# Reading the interface between a minibinder and WhiB

On the mycobacterial transcription factor WhiB, this helical minibinder covers an acidic stretch where a helix runs into a loop, the start of another helix, and a largely hydrophobic patch near the C-terminus.

Target sequence: MSTAAEVQQWQKRAVCYLETSDAPEMWTSDRRPRDLLRKELQRMCQRCPVRVQCATEAVLTDAETGTYAGVYLPQNITANVARRTVALNELRAVAGLPSIGEEMSALGVSA

Starting binder sequence: NLTMDAAQIAALNPAQREARRASLIRQLIAVRERFHETKRQVEDIEKNGIKSGEIRAAYELKKLLVQLYEARMPAITKELDAL

Predicted complex (target, then binder):
């Protein structure tokens, strides 16, 4: 028996929630969607009224993997760290949030 | 904005404060998880040795991410205390 994350009220307005509730693996797969599926997910997210909230939540909770706001977020493993950082910055741009580099500067983190 | 300043916090009504508190708690839980997981990955790389340029680049980026998560936790806690 698995424990599901609590569904927030804004998530119930998402196109992915309303239209693909019977196929959640379209969004949660640890594999990058093929071009045709990726374009379909992007089209759905383009018309999603809560796209900004989706991107925001993925960034703020550092989501494990999946497609959020039309952006594929690779699994959080060592091999993916560079690609995942790029994807997180794309999500931050959708959300209107500072980039990872900008956040590091604001918090005094530097190499 | 990842954090609110004092003026932004002062402008919140009670319902907005409760929603912000709940959001910050979710963020804190997530960032603690990521901090520990990423730190463990850094330690595993250090134990196993850095065997390629790709692993070195990932290692350096992960060390920066550990520092970011470590700095984000007190920033979240500070905002929670101000609510």
């Amino acid at each position: 028996m698995s424990t599901a994350a609590e569904v927030q009220q804004w998530q119930k307005r998402a196109v992915c929630y309303l239209e693909t509730s019977d196929a959640p693996e379209m969004w949660t797969s640890d594999r990058r969607p093929r071009d045709l599926l990726r374009k379909e997910l992007q089209r759905m997210c383009q018309r999603c009224p809560v796209r900004v909230q989706c991107a925001t939540e993925a960034v703020l909770t550092d989501a494990e993997t999946g497609t959020y706001a039309g952006v594929y977020l690779p699994q959080n493993i060592t091999a993916n760290v560079a690609r995942r950082t790029v994807a997180l910055n794309e999500l931050r741009a959708v959300a209107g949030l500072p980039s990872i580099g900008e956040e590091m500067s604001a918090l005094g983190v530097s190499a | 904005n990842l954090t609110m300043d004092a003026a932004q916090i002062a402008a919140l009504n009670p319902a907005q404060r409760e929603a912000r508190r709940a959001s910050l708690i979710r963020q804190l839980i997530a960032v603690r998880e990521r901090f520990h997981e990423t730190k463990r990955q850094v330690e595993d790389i250090e134990k196993n040795g850095i065997k390629s340029g790709e692993i070195r680049a990932a290692y350096e980026l992960k060390k920066l991410l550990v520092q970011l998560y470590e700095a984000r936790m007190p920033a979240i806690t500070k905002e929670l205390d101000a609510l």

All structures and outcomes here are computed, with each verdict resting on a predicted interface and not on an experiment.

## 1. L to Y at position 68

Binder L68, on helix 3, rests against target E103 and M104. What happens when it becomes tyrosine?

The variant is predicted to bind more tightly and becomes the running best. Y68 keeps those neighbours, reaches target L107 and hydrogen bonds to target R92 and E103. Either the larger ring or its hydroxyl could be responsible.

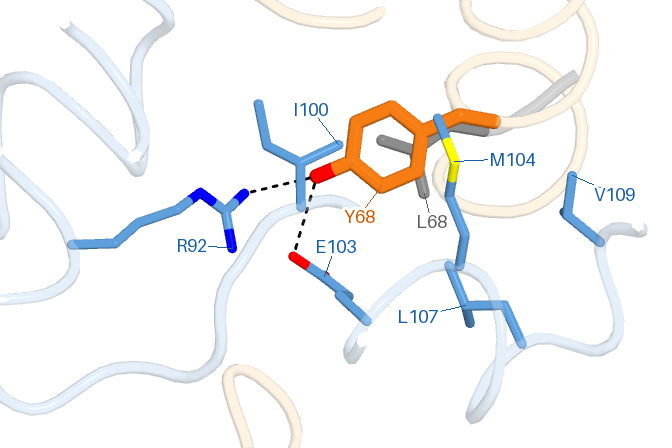
L to Y at position 68, with the old side chain gray, the new one orange, and target residues including R92, E103, M104 and L107 blue. Here and below, any dashes link polar atoms that lie close in one sampled model; the text follows the consensus of the predictions, so the two can differ.

## 2. R to H at position 26

On helix 2, binder R26 hydrogen bonds to target Q8 and forms a salt bridge with target E57. Can histidine stand in?

The mutation is predicted to be damaging. H26 hydrogen bonds to E57 and touches target T61, but this probably cannot replace arginine's charge and its reach to Q8.

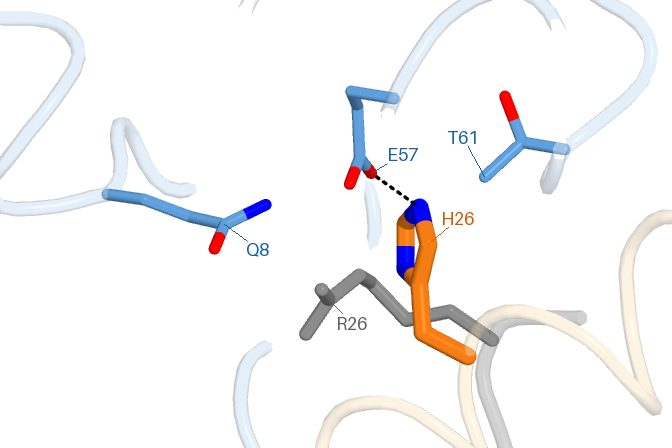
R to H at position 26, beside target Q8, E57 and T61.

## 3. Q to L at position 41

Binder Q41, on helix 2, hydrogen bonds to the backbone of target loop residue N76. How does leucine fare?

Predicted binding is much weaker. L41 only grazes target N76 and I77, suggesting that this loop needs a hydrogen-bonding partner, which a hydrocarbon side chain cannot be.

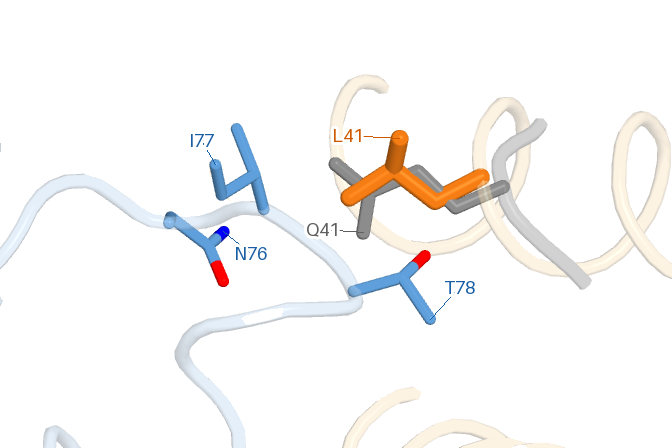
Q to L at position 41, near target N76, I77 and T78.

## 4. E to N at position 37

Binder E37, a helical turn earlier, also hydrogen bonds to target N76. Will asparagine serve?

This variant is predicted to bind more weakly. N37, probably too short, finds no lasting partner. The bonds from binder R26 to target Q8 and binder Q41 to N76 also disappear.

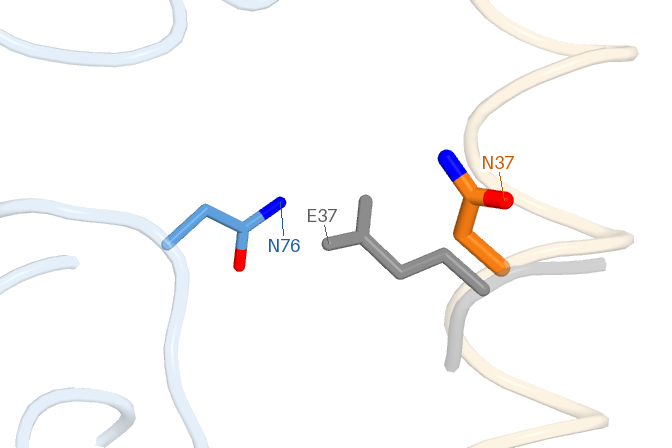
E to N at position 37, with target N76.

## 5. Q to M at position 41

What if flexible methionine replaces binder Q41, the partner of the target's N76 backbone?

The change is predicted to be damaging, though less so than leucine. M41 merely brushes target N76 and T78. Matching glutamine's approximate length is apparently insufficient without its amide.

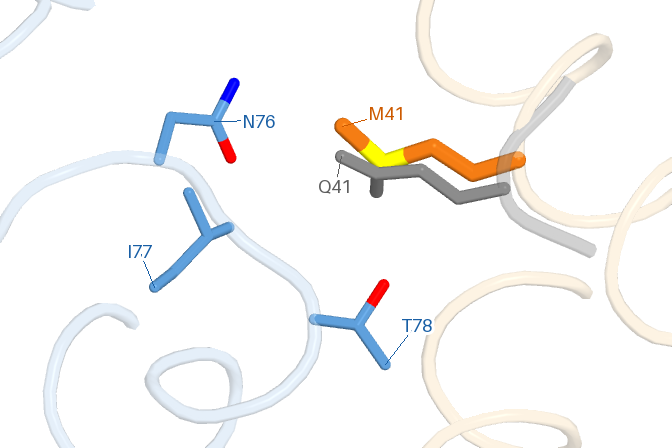
Q to M at position 41, alongside target N76, I77 and T78.

## 6. Y to F at position 68

Binder Y68 hydrogen bonds to target R92 and E103 while lying against E103, M104 and L107. What does removing its hydroxyl do?

The mutation is predicted to be advantageous, and F68 joins the running best. It gives up the hydrogen bonds, keeps the packing and adds target I100. Tyrosine's benefit therefore probably came from its ring filling this mostly hydrophobic patch.

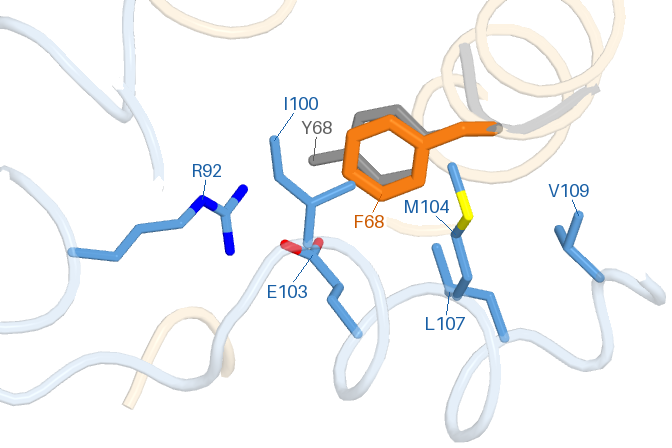
Y to F at position 68, among target R92, I100, E103, M104 and L107.

## 7. R to E at position 26

Binder R26 pairs with target Q8 and E57. What follows from reversing its charge?

Weaker binding is predicted. E26 touches target T61 but brings a negative charge close to E57, likely turning attraction into repulsion. Binder Q41 and Y69 also lose their hydrogen bonds to target N76 and D62, respectively.

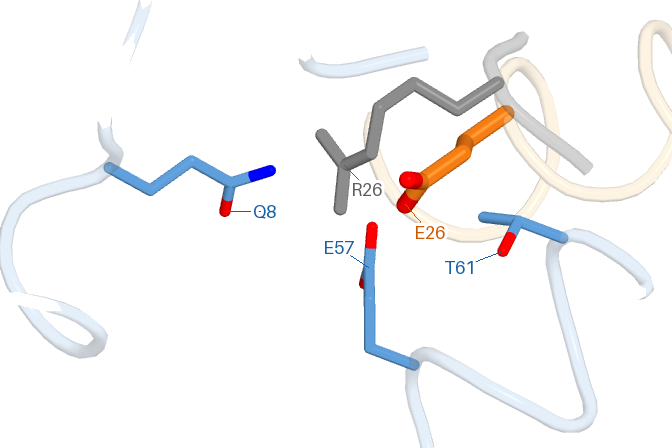
R to E at position 26, with target Q8, E57 and T61.

## 8. A to L at position 58

Binder A58, on helix 3, makes only glancing contact with target T78 and V81. What would a bigger side chain bring?

Leucine is predicted to be severely damaging. The binder docks differently, with L58 against target L36 and E40. The original arrangement may have no room for the extra bulk.

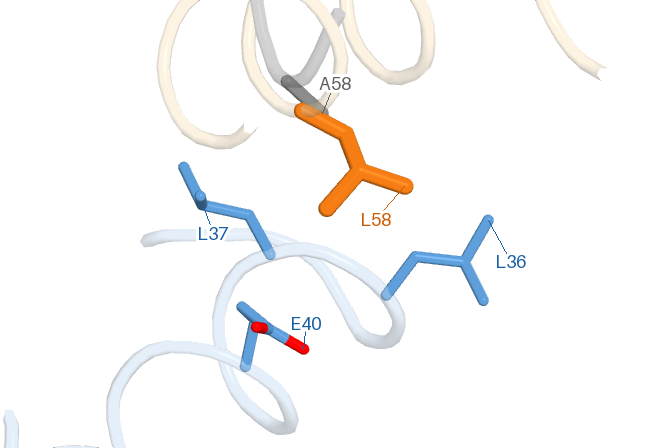
A to L at position 58, with the old binder laid onto the new pose near target L36, L37 and E40.

## 9. Q to E at position 27

Binder Q27, on helix 2, leans on target L60. Does exchanging its amide for an acid matter?

The variant is predicted to bind far more weakly. E27 still meets L60, so local packing offers no explanation. Binder R34 and Q41 lose their bonds to the target backbone, perhaps because added negative charge sits poorly against this acidic region.

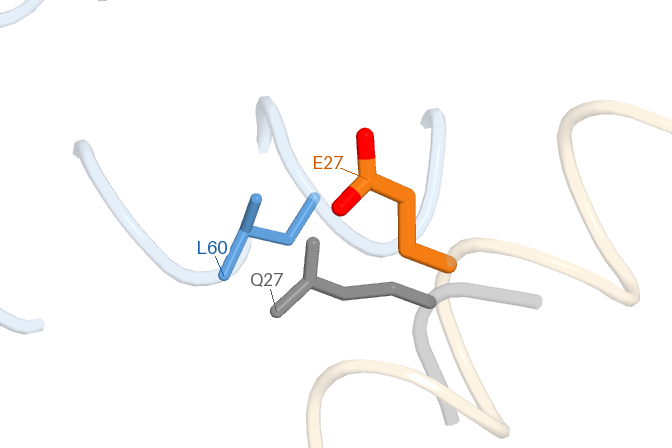
Q to E at position 27, beside target L60.

## 10. A to L at position 71

Binder A71, on helix 3, sits against target L107. How does leucine compare?

It is predicted to be damaging. L71 still touches L107, and binder Q67 gains target V109, but binder L64 and Y69 stop packing against target M104 and D62, respectively. The added bulk may shift the helix.

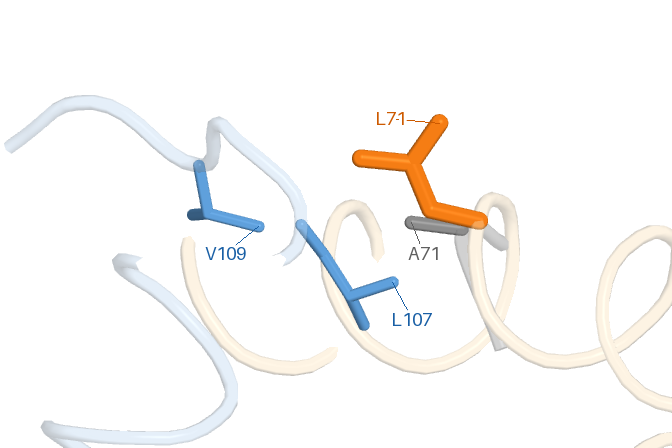
A to L at position 71, near target L107 and V109.

## 11. R to F at position 34

Binder R34, on helix 2, lies against target D62, bonds to its backbone and forms salt bridges with target D62 and E64, yet sits near the target's positive R84. What does phenylalanine do here?

The prediction is weaker binding. F34 contacts target D62 and N76, but that packing seemingly falls short of arginine's polar interactions.

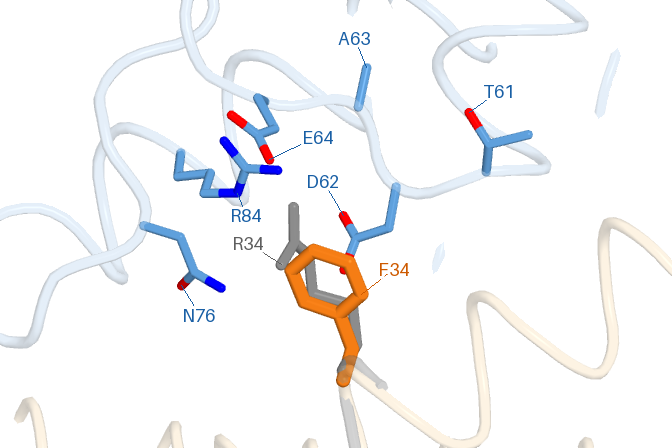
R to F at position 34, among target D62, E64, N76 and R84.

## 12. L to V at position 2

L2, in the binder's N-terminal loop, touches target L60, L97 and E103. Does shortening it make a difference?

Valine is predicted to be tolerated, with little change, and the running best keeps leucine. V2 only skims L60 and L97, so this packing probably contributes little.

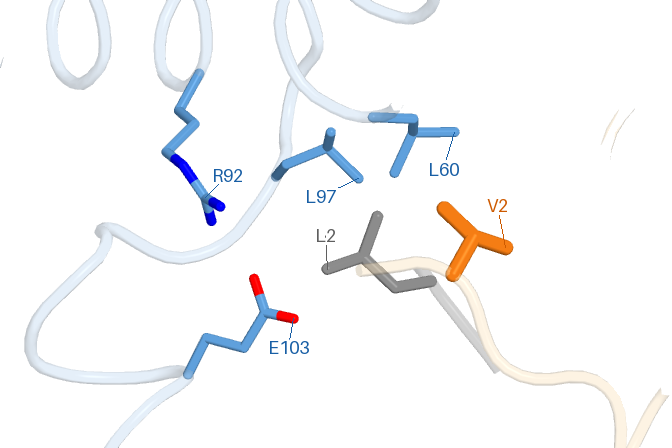
L to V at position 2, with target L60, L97 and E103.

## 13. R to L at position 26

Suppose binder R26, the partner of target Q8 and E57, becomes leucine. What then?

This variant is predicted to bind more weakly. L26 has no stable target contact, and binder Q41 and Y69 lose their hydrogen bonds. Together with histidine and glutamate, it suggests a need for both length and positive charge.

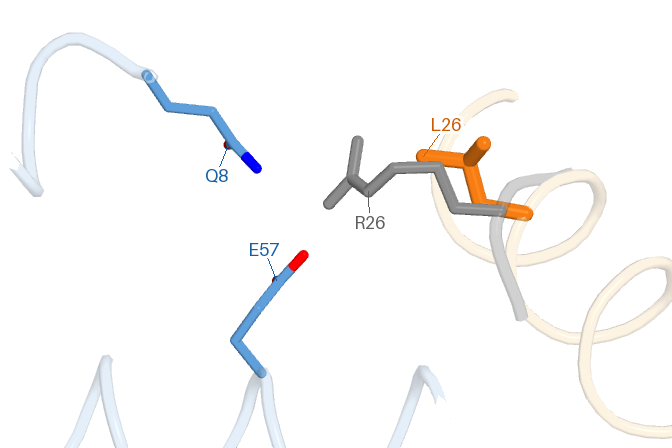
R to L at position 26, near target Q8 and E57.

## 14. R to Y at position 34

Binder R34 engages the target's acidic loop at D62 and E64. Can tyrosine, a ring with a polar tip, take over?

The mutation is predicted to be strongly damaging. No reliable placement of the binder emerges, so contacts cannot explain why tyrosine fares worse than phenylalanine.

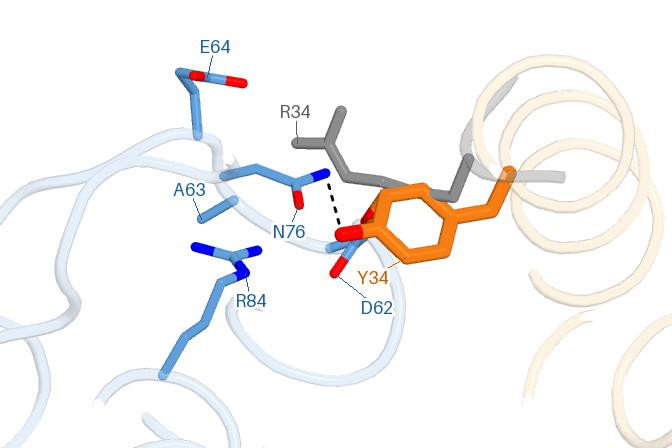
R to Y at position 34, with target D62, E64, N76 and R84.

## 15. Q to Y at position 41

Binder Q41 bonds to the backbone of target N76. Tyrosine can donate a hydrogen bond too, so how does it perform?

Much weaker binding is expected. Y41 rests on target T78 without making the backbone bond. Every replacement tried here loses that bond, pointing to the importance of a well-placed amide.

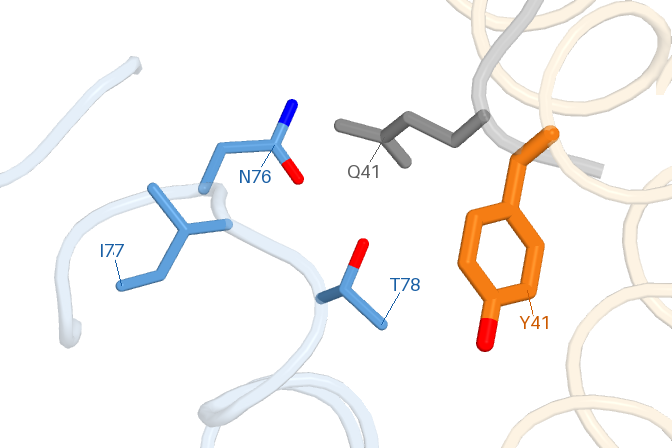
Q to Y at position 41, beside target N76, I77 and T78.

## 16. K to Q at position 62

Binder K62, on helix 3, lies across target T78 and V81. What comes of swapping in neutral glutamine?

The swap is predicted to be advantageous and enters the running best. Q62 keeps the packing and hydrogen bonds to T78. Binder T38 now bonds to target N76 and binder Q41 touches target I77, although binder R34 loses its salt bridge with target D62. A closer fit around the N76 loop plausibly outweighs that loss.

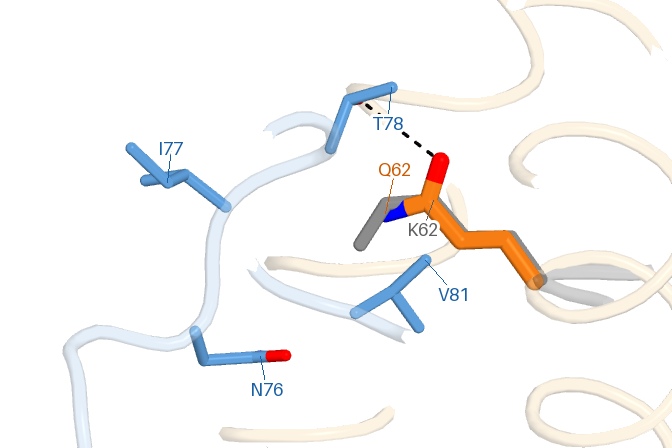
K to Q at position 62, among target N76, I77, T78 and V81.

## 17. Q to I at position 62

Binder Q62 touches target V81 and both contacts and hydrogen bonds to target T78. Would isoleucine suit this spot?

It is predicted to be damaging, so glutamine stays. I62 retains the packing without the bond, and binder T38 and Q41 lose contacts around the N76 loop, even as binder R34 regains its salt bridges. As with lysine, packing alone seems less effective than packing with an amide.

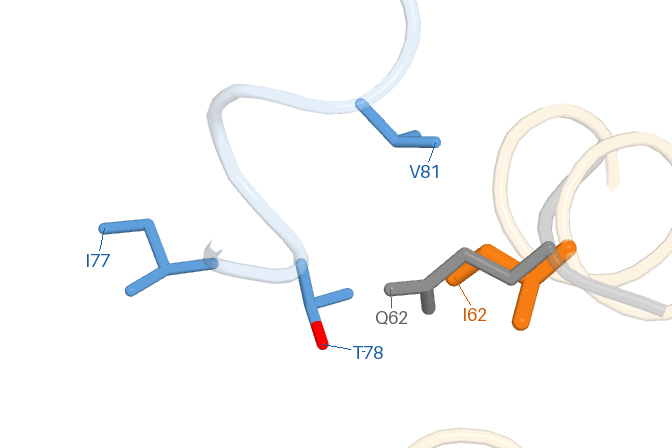
Q to I at position 62, near target I77, T78 and V81.

## What does WhiB want from a binder?

The best design overall carries L to F at position 68 and K to Q at position 62, and is predicted to bind far more tightly than the start.

Final binder sequence: NLTMDAAQIAALNPAQREARRASLIRQLIAVRERFHETKRQVEDIEKNGIKSGEIRAAYELQKLLVQFYEARMPAITKELDAL

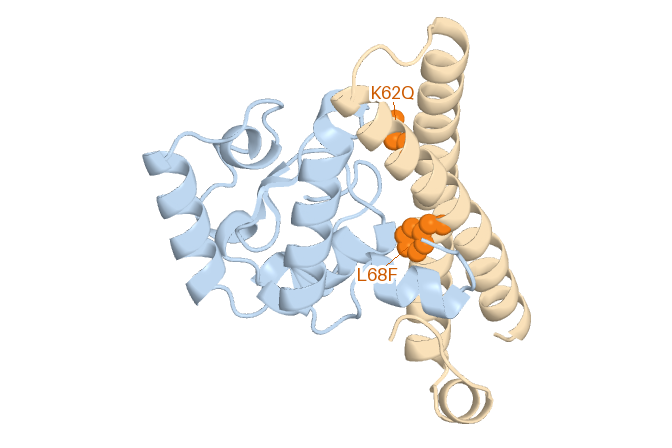
The whole final complex, with the target pale blue, the binder pale orange and the mutated side chains as orange spheres.

The predictions favor a nonpolar aromatic ring at binder position 68, set against target I100, E103, M104 and L107. Around target N76 and T78, they favor polar side chains with enough reach: glutamate at binder position 37 and glutamine at 41 and 62. Along the acidic stretch, they favor arginine at binder positions 26 and 34, pairing with target E57 and the backbone of target D62, respectively.

They argue against acids at binder positions 26 and 27, aromatic rings at 34, hydrophobic or aromatic replacements at 41, and enlarging the alanines at 58 and 71 to leucine. Position 2 appears more forgiving, at least of valine.